The target is a NIPSNAP protein from Pseudomonas. The site in question is a mostly helical patch, where a short loop joins two helical stretches and small nonpolar side chains lie among charged ones.

Target sequence: MITCHVRYIIDPHQINAFERYSRSWIPVVTRMGGQHHGYFLPAEGANNVAYCLFSFSSLADYEQYRQEAAVDPECVRLVEEASELKFIMSYERTFFRPLLA

Starting antibody Fv (VH and VL): VH: QVQLVQSGAEVKKPGASVKVSCKASGYNIIFYAMNWMRQAPGQGLEWMGWINVYFEATTYADKFQGRVTFTLDTSISTAYMELSRLRSDDTAVYYCARLSFDLRMSGALDIWGQGTLVTVSS VL: DVVMTQSPLSLPVTLGQPASISCRSSQSVPERDGKSLFHWYLQKPGQSPQLLIYEASSRFSGVPDRFSGSGSGTDFTLKISRVEAEDVGVYYCMQFQYKNLTFGQGTKLEIK

Computed backbone of the complex, before any changes:
């Protein structure tokens, strides 16, 4: 089990756009074999930081997901729209070994 | 308006490498998989693989694994296919084609380059 | 590996007569929203291939309505109701499976 943590710096004036984008990705990750643990949006403190977490059985399965996303029209549309509207200013992707109990 | 324009014909000797370019206009090439195909004289279409730099993903068809490399220069909207250790049976017309961005045409190649003849002879 | 088999490989046709090309897949063609990820291309003499029919039955922009596609699962058919001189070329079926593309061998349509 490997967990991908993504830290987003988002445009605080476009939180609704980021939320719609995020809602669209949850079922996409699931149909590509991942387990999505959700998005965490700004609430108190920083108004421009969001997180998401999702898991795959292995880095090999994550690589397969990346390959599928690269040829999926919905994924391509989502990332092109995000680039056009610029609601994601930057992101950092980190992979962790989960410790649950 | 959407167009793929490839580099000109090349003549190579066995053992050399060739690098074919494919310049895109009318859309942003970083989001879409660019596919490469070839067609030997009198033969059918053969898929070589694709690259999508946004997702950092590349797939090579098994037959070409280890001899072909796909790259992309986003600053000039140009994709490249490099095939190494050329043999005479690599003589073919090489095509680039875009994987469709329309959800309804999923997995279709909707825009093709004009083709690049690569001749490998001694 | 998926194999796409076209029949016939050579198709001489009289102008104005119908033509039919079949394509059989060795495995069931994947679907998305009930549509087969299966496409037809035409390569006219001296030209690059061009998309003709997408999702088994939908005509691409600019394709005349004398072209029609049908089929699902493993068996697909392209029909031309009345062949015109501009229809000469090689017809390819193709499927998209997961991350891979597979072409049929081609069917060369010629005027008798």
């Amino acid at each position: 089990m490997i967990t991908c943590h993504v830290r987003y710096i988002i445009d605080p004036h476009q939180i609704n756009a980021f939320e719609r984008y995020s809602r669209s990705w949850i079922p996409v990750v699931t149909r590509m074999g991942g387990q999505h643990h959700g998005y965490f949006l700004p609430a108190e403190g920083a108004n421009n930081v969001a997180y998401c977490l999702f898991s795959f059985s292995s880095l090999a399965d994550y690589e397969q997901y990346r390959q599928e996303a690269a040829v999926d029209p919905e994924c391509v549309r989502l990332v092109e729209e995000a680039s056009e509207l610029k609601f994601i200013m930057s992101y950092e992707r980190t992979f962790f070994r989960p410790l649950l109990a | 308006q959407v167009q793929l324009v490839q580099s000109g014909a090349e003549v190579k000797k066995p053992g050399a490498s060739v690098k074919v370019s494919c310049k895109a206009s009318g859309y942003n090439i970083i989001f879409y998989a660019m596919n490469w195909m070839r067609q030997a004289p009198g033969q059918g279409l053969e898929w070589m693989g694709w690259i999508n730099v946004y997702f950092e993903a590349t797939t090579y068809a098994d037959k070409f694994q280890g001899r072909v490399t796909f790259t992309l220069d986003t600053s000039i909207s140009t994709a490249y296919m490099e095939l190494s250790r050329l043999r005479s049976d690599d003589t073919a017309v090489y095509y680039c084609a875009r994987l469709s961005f329309d959800l309804r045409m999923s997995g279709a190649l909707d825009i093709w380059g004009q083709g690049t003849l690569v001749t490998v002879s001694s | 590996d998926v194999v796409m088999t076209q029949s016939p490989l050579s198709l001489p046709v009289t102008l104005g007569q119908p033509a039919s090309i079949s394509c059989r897949s060795s495995q069931s063609v994947p679907e998305r929203d009930g549509k087969s990820l299966f496409h037809w291309y035409l390569q006219k003499p001296g030209q690059s291939p061009q998309l003709l029919i997408y999702e088994a039955s939908s005509r691409f922009s600019g394709v005349p309505d004398r072209f029609s596609g049908s089929g699902s699962g493993t068996d697909f058919t392209l029909k031309i109701s009345r062949v015109e001189a501009e229809d000469v070329g090689v017809y390819y079926c193709m499927q998209f499976q997961y991350k891979n593309l597979t072409f049929g061998q081609g069917t060369k349509l010629e005027i008798k």

Binder residues carry H: for the heavy chain or L: for the light chain, and target residues have no prefix. Numbering runs sequentially along each chain and follows no antibody scheme. Every structure and outcome here comes from computation, and nothing has been measured.

## Design 1: H:50 and H:57

Two mutations alter CDR-H2: W to Y at position H:50 and A to E at position H:57. The tryptophan lies against Q67, A70 and V71, and the alanine against Q67.

Computed binding falls far below that of the start, which remains the running best. H:Y50 reaches only V71, and although H:E57 meets Q67 and A70, neighboring residues lose hydrogen bonds to R66 and Q67. Either mutation could be loosening the loop's hold.

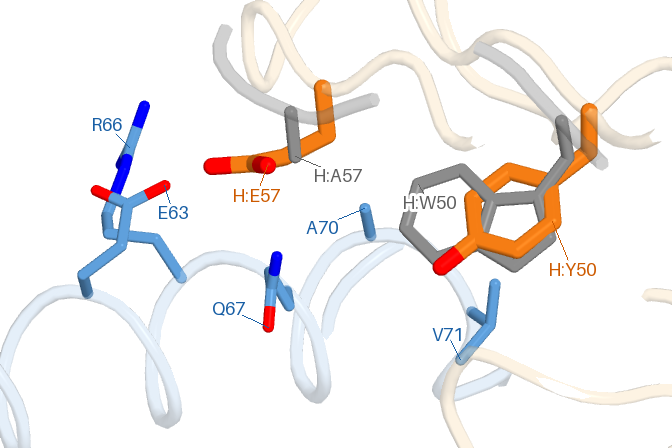
W to Y at H:50 and A to E at H:57 near Q67, A70 and V71, with old side chains gray, new ones orange and target residues blue. Throughout, dashed lines are the polar contacts of just the one model drawn; the text goes by what most predictions agree on, which may be fewer bonds.

## Design 2: H:106

In CDR-H3, the mutation S to R at position H:106 replaces a serine that just grazes P73.

This design outperforms the start in silico and becomes the running best. The arginine rests against P73, and its longer reach probably outweighs the contacts lost elsewhere with Q64 and Q67.

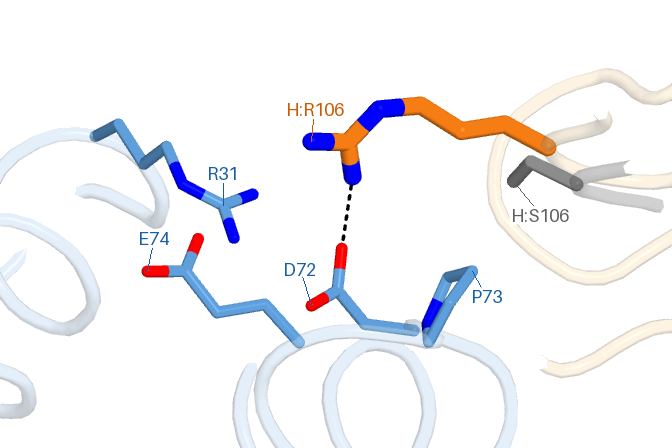
S to R at H:106, with R31, D72, P73 and E74.

## Design 3: H:33 and H:99

A to L at position H:33 in CDR-H1 comes with L to I at position H:99 in CDR-H3. The alanine only brushes A70 and V71, while the leucine sits against V71.

Computed binding drops sharply. The prediction yields no reliable pose, so there are no new contacts to interpret. Crowding near V71 is one possible cause.

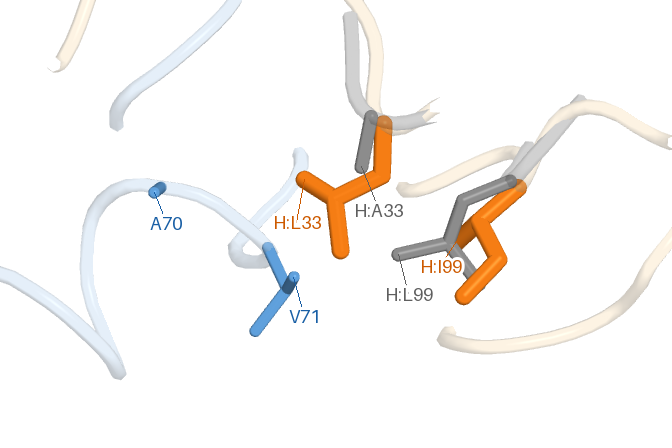
A to L at H:33 and L to I at H:99, laid onto the earlier pose beside A70 and V71.

## Design 4: L:96

F to Y at position L:96 adds a hydroxyl to a CDR-L3 ring that contacts V71.

The variant underperforms the running best in silico. Tyrosine still meets V71, so the contacts do not explain the loss, though a hydroxyl may be costly to bury beside a valine.

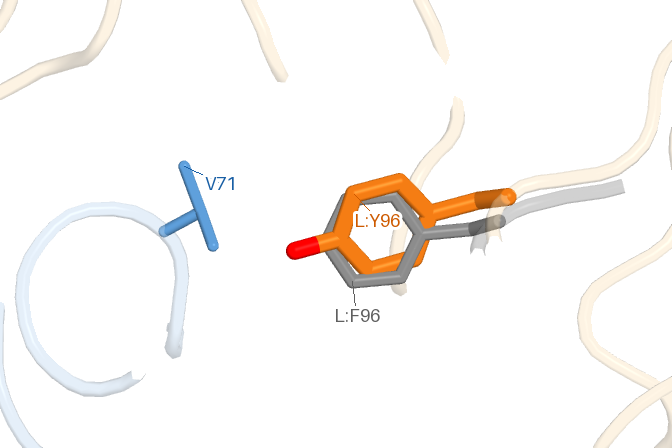
F to Y at L:96, beside V71.

## Design 5: H:101

The mutation is F to A at position H:101 in CDR-H3, where the phenylalanine hydrogen bonds to R77 through its backbone.

Computed binding goes up greatly, and H:A101 joins H:R106 in the running best. The alanine nestles against V76, while H:A57 and L:Y98 gain contact with Q67. Removing the bulky ring likely lets the antibody settle more snugly on the helix.

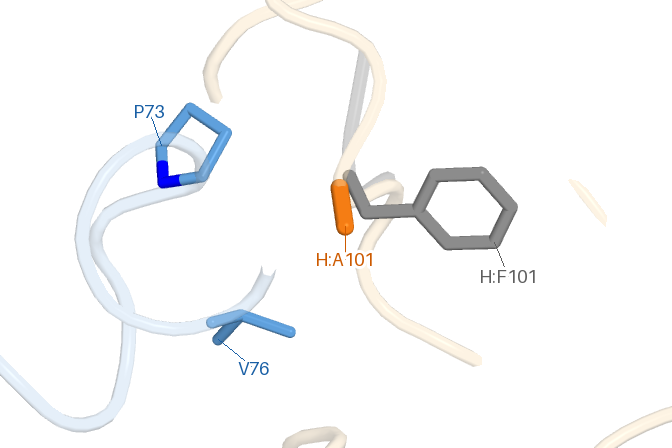
F to A at H:101, with P73 and V76.

## Design 6: H:31 and H:56

This design pairs F to I at position H:31 in CDR-H1 with E to P at position H:56 in CDR-H2. The phenylalanine covers V79, E80 and S83, and the glutamate hardly reaches R66.

It underperforms by a wide margin in silico. H:I31 keeps V79 and E80 but misses S83, the H:P56 backbone hydrogen bonds to R66, and L:Y98 leaves Q67. The missing ring, proline's rigidity or both may be responsible.

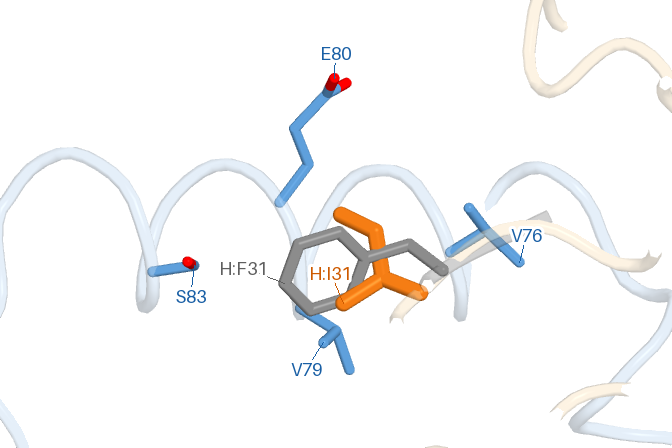
F to I at H:31, with V79, E80 and S83.

## Design 7: H:52

N to S at position H:52 shortens a CDR-H2 residue that touches A70 and hydrogen bonds to its backbone.

Computed binding is essentially unchanged, and the running best keeps asparagine. Serine makes only glancing contact with A70, suggesting that the hydrogen bond brings little net benefit.

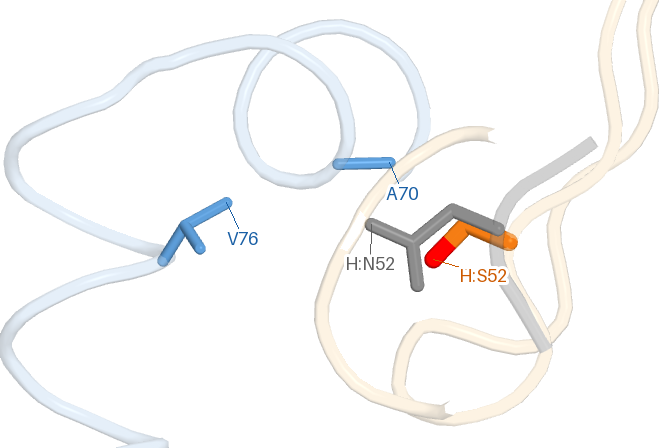
N to S at H:52, with A70 and V76.

## Design 8: H:99

L to E at position H:99 puts an acid in place of the leucine lying against V71.

The result is a steep fall in computed binding. Glutamate still touches V71, and H:F55 gains W25 and R66, while L:Y98 loses Q67. The likely cost is stripping water from a charge that valine cannot compensate, so a contact can persist while its chemistry worsens.

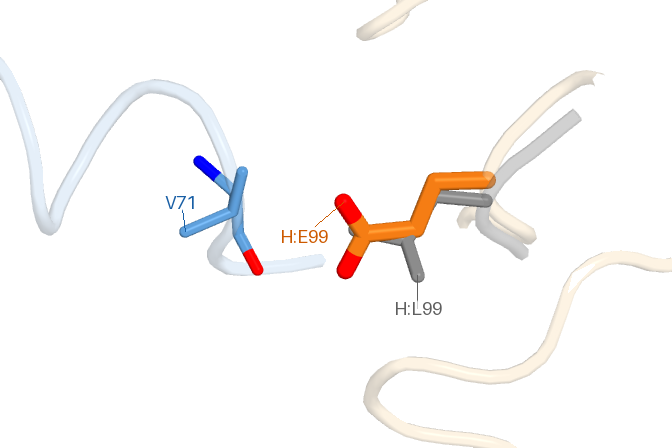
L to E at H:99, beside V71.

## Design 9: H:57 and H:99

A to E at position H:57 is combined with L to F at position H:99. The old residues contact Q67 and V71, respectively.

Computed binding goes down. H:F99 retains V71, and H:E57 spreads over R66, Q67 and A70 but approaches the similarly charged E63. L:K99 picks up Q67, while H:T59 loses its hydrogen bond there and L:R32 its salt bridge to D72. Repulsion and added bulk are both plausible causes.

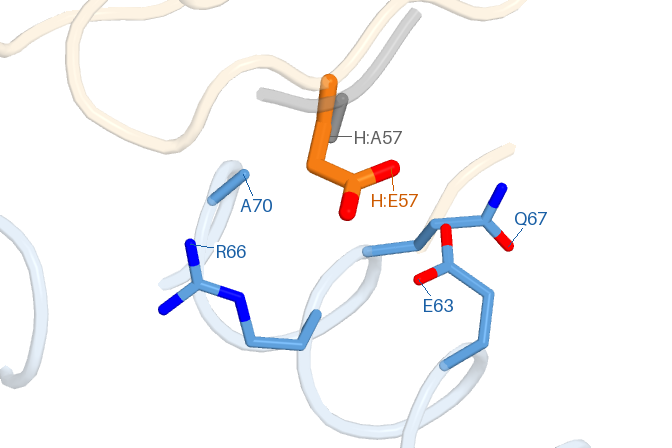
A to E at H:57, with E63, R66, Q67 and A70.

## Design 10: H:31 and H:58

Here the mutations are F to Y at position H:31 and T to F at position H:58. The phenylalanine spans V79, E80 and S83, and the CDR-H2 threonine skims Q67.

In silico, the pair underperforms the running best. H:Y31 adds a hydrogen bond to S83 and the H:F58 backbone forms one to Q67, but H:T59 loses its own to Q67. The new bonds may not repay that disturbance.

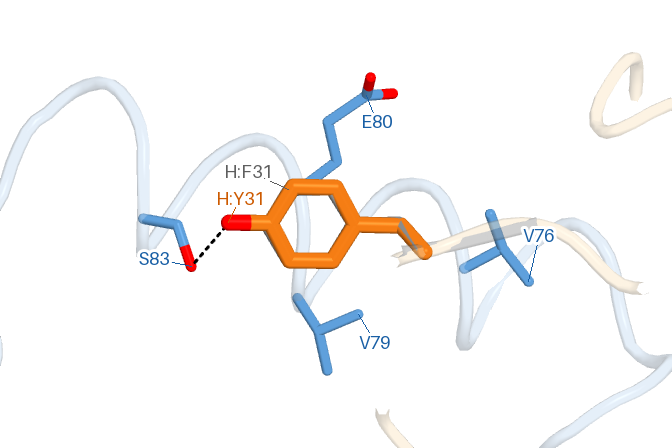
F to Y at H:31, with V79, E80 and S83.

## Design 11: L:32 and L:98

The light chain receives R to Y at position L:32 and Y to V at position L:98. The CDR-L1 arginine forms salt bridges with D72 and E74 but presses against the target's positive R31. The CDR-L3 tyrosine contacts Q64, Q67 and E68.

Computed binding goes up, and both mutations enter the running best. L:Y32 lies against R31, L:V98 meets Q67, E68 and V71, H:F55 gains W25, and L:K99 gains Q67. Relief of repulsion and extra nonpolar cover for V71 may both help, but their shares cannot be separated.

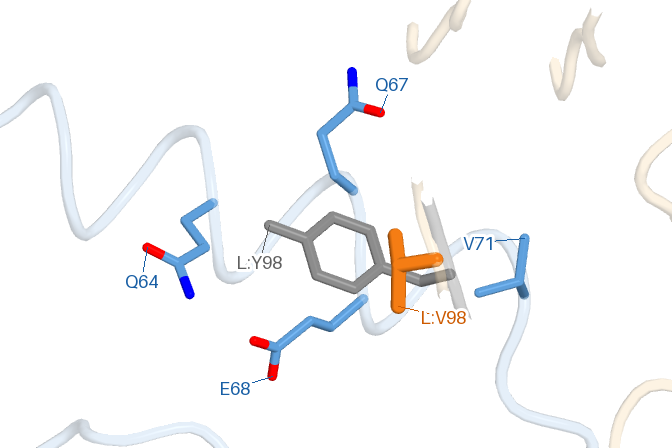
Y to V at L:98, with Q64, Q67, E68 and V71.

## Design 12: H:101

A to W at position H:101 swaps the methyl group touching V76 for an indole.

The design heavily underperforms in silico. Tryptophan contacts P73 and V76 and its backbone bonds to E80, but the antibody moves on the target. It gains contacts with Y21, E84 and Y91, while H:F31 loses E80 and H:Y32 loses both V76 and E80. As with phenylalanine, there seems to be too little room for a large ring.

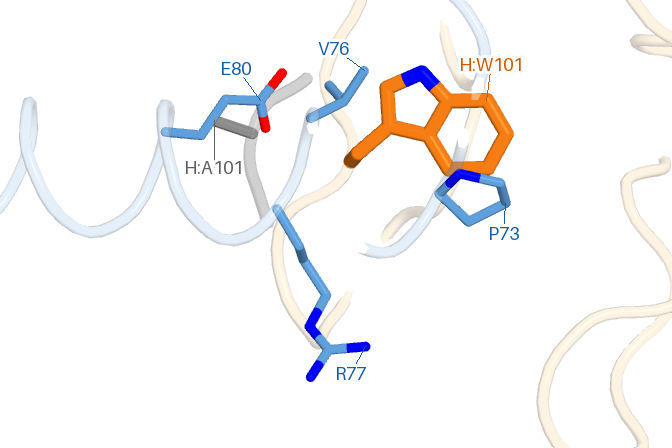
A to W at H:101 near P73, V76 and E80, with the old binder laid onto the new pose.

## Design 13: H:55 and L:96

Two rings change, through F to M at position H:55 and F to M at position L:96. The first, in CDR-H2, sits among W25, A69, A70, C75 and V79, and the second touches V71.

Computed binding declines. H:M55 loses W25 but keeps the others and adds a backbone hydrogen bond to R66, while H:M55's partner mutation, L:M96, retains V71. Flexible methionines may fill these spaces less well than rigid rings.

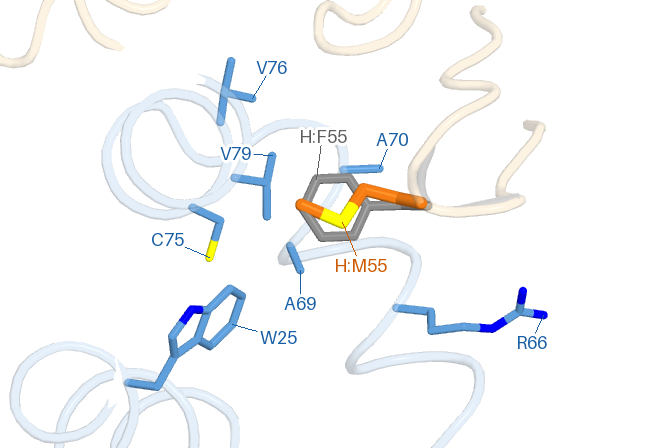
F to M at H:55, with W25, A69, A70, C75 and V79.

## Design 14: H:99 and H:103

CDR-H3 takes L to D at position H:99 and L to A at position H:103. The first leucine contacts V71, and the second lies along P73, E74 and R77.

This variant greatly underperforms in silico. H:D99 finds no lasting partner on the target, H:A103 makes only a backbone hydrogen bond to E80, and H:A101 leaves V76. The loop's loss of nonpolar contact is the probable reason.

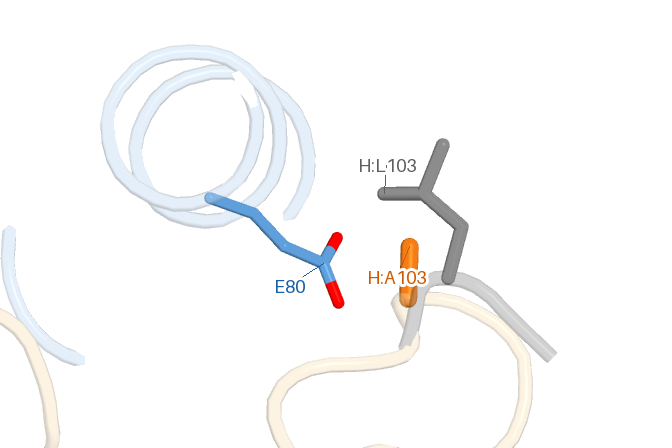
L to A at H:103 near E80, with the old binder laid onto the new pose.

## Design 15: H:56

E to Y at position H:56 replaces a glutamate that, in the running best, forms a salt bridge with R66.

Computed binding holds about level, and glutamate stays. Tyrosine scarcely meets R66, and H:F55 loses W25, which suggests that neither interaction is essential.

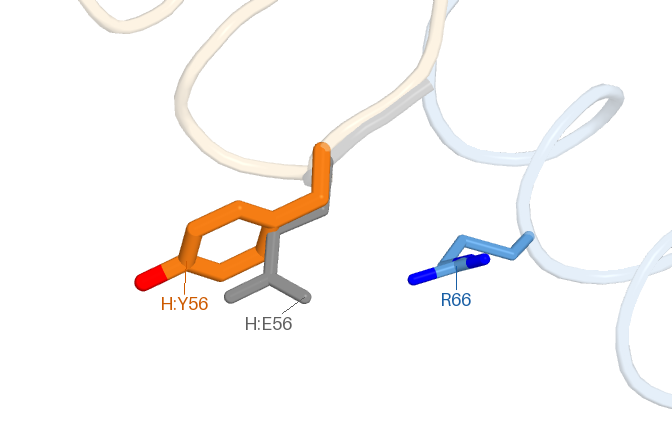
E to Y at H:56, beside R66.

## Design 16: H:31 and H:33

Within CDR-H1, F to Y at position H:31 accompanies A to F at position H:33. The old ring covers V79, E80 and S83, and the alanine lightly touches A70 and V71.

Computed binding goes down a long way. The antibody repositions, with H:Y31 now against A82, S83 and K86 and bonded to the I88 backbone. H:F33 has no stable target contact, and H:Y32 loses V76 and E80. Since H:Y31 stays in place in design 10, bulk at H:33 is the likelier cause, though it is not tested alone.

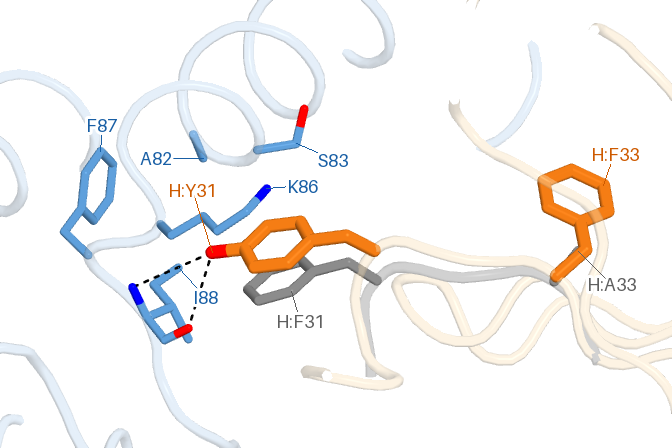
F to Y at H:31 and A to F at H:33, with A82, S83, K86 and I88 and the old binder laid onto the new pose.

## Design 17: H:52 and L:96

N to H at position H:52 is paired with F to L at position L:96. The asparagine bonds to the A70 backbone, and the phenylalanine rests on V71.

A large drop in computed binding follows. H:H52 touches A70 without the hydrogen bond, and L:L96 keeps V71, but L:V98 loses Q67 and V71. Serine gives up the same bond harmlessly, so histidine's bulk or the missing light-chain ring is a more likely explanation.

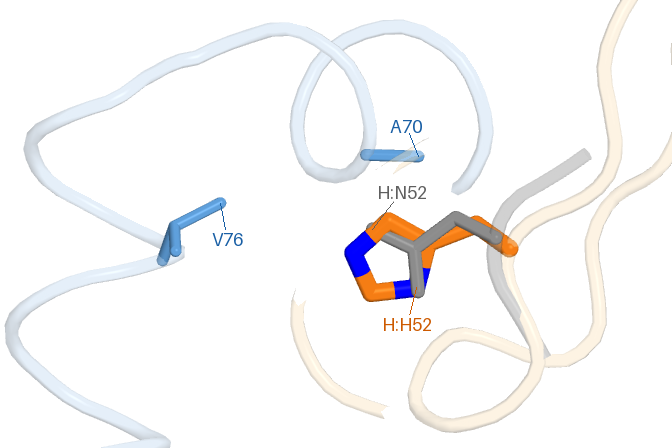
N to H at H:52, with A70 and V76.

## Design 18: H:55 and H:106

The mutations are F to Y at position H:55 and R to N at position H:106. The phenylalanine contacts W25, A69, A70, C75 and V79. The arginine lies on P73 and, though close to R31, forms a salt bridge with D72.

Together they underperform the running best in silico. H:Y55 keeps most of its neighbors and hydrogen bonds to R66 and the C75 backbone. H:N106 retains only P73, and H:L103 loses R77. The lost salt bridge or a hydroxyl in a nonpolar pocket could account for the decline.

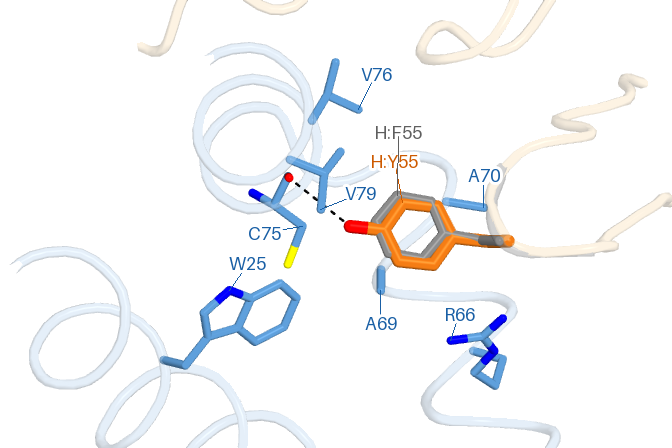
F to Y at H:55, with W25, R66, C75 and V79.

## The overall best

Design 11 ranks highest, far outperforming the start in silico with a confidently predicted interface. It carries F to A at position H:101, S to R at position H:106, R to Y at position L:32 and Y to V at position L:98.

Final sequence: VH: QVQLVQSGAEVKKPGASVKVSCKASGYNIIFYAMNWMRQAPGQGLEWMGWINVYFEATTYADKFQGRVTFTLDTSISTAYMELSRLRSDDTAVYYCARLSADLRMRGALDIWGQGTLVTVSS VL: DVVMTQSPLSLPVTLGQPASISCRSSQSVPEYDGKSLFHWYLQKPGQSPQLLIYEASSRFSGVPDRFSGSGSGTDFTLKISRVEAEDVGVYYCMQFQVKNLTFGQGTKLEIK

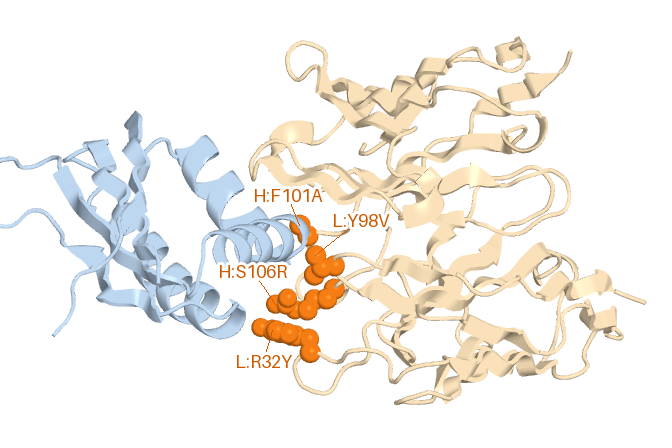
The final complex, with the target pale blue, the binder pale orange and side chains that differ from the start as orange spheres.

## What this target wants

The predictions favor a nonpolar enclosure for V71, built from H:W50, H:L99, L:F96 and L:V98. Along the adjoining helix, they favor phenylalanines at H:31 and H:55 around V79, a small residue at H:101 against V76, and leucine at H:103 and arginine at H:106 over P73, with the arginine also reaching D72. A neutral residue at L:32 appears to suit the neighboring R31. In the best model, H:Y32 hydrogen bonds to E80, and H:T58 and H:T59 to Q67. Single mutations support the preferences at H:99, H:101, H:106 and L:96, while the rest depend on paired mutations or contacts alone.

The predictions tolerate serine at H:52 and tyrosine at H:56. They disfavor an acid at H:99, a hydroxyl on the L:96 ring and large rings at H:101, and, less certainly, bulk at H:33 and an acid at H:57. Overall, they reward a close nonpolar fit more consistently than added hydrogen bonds.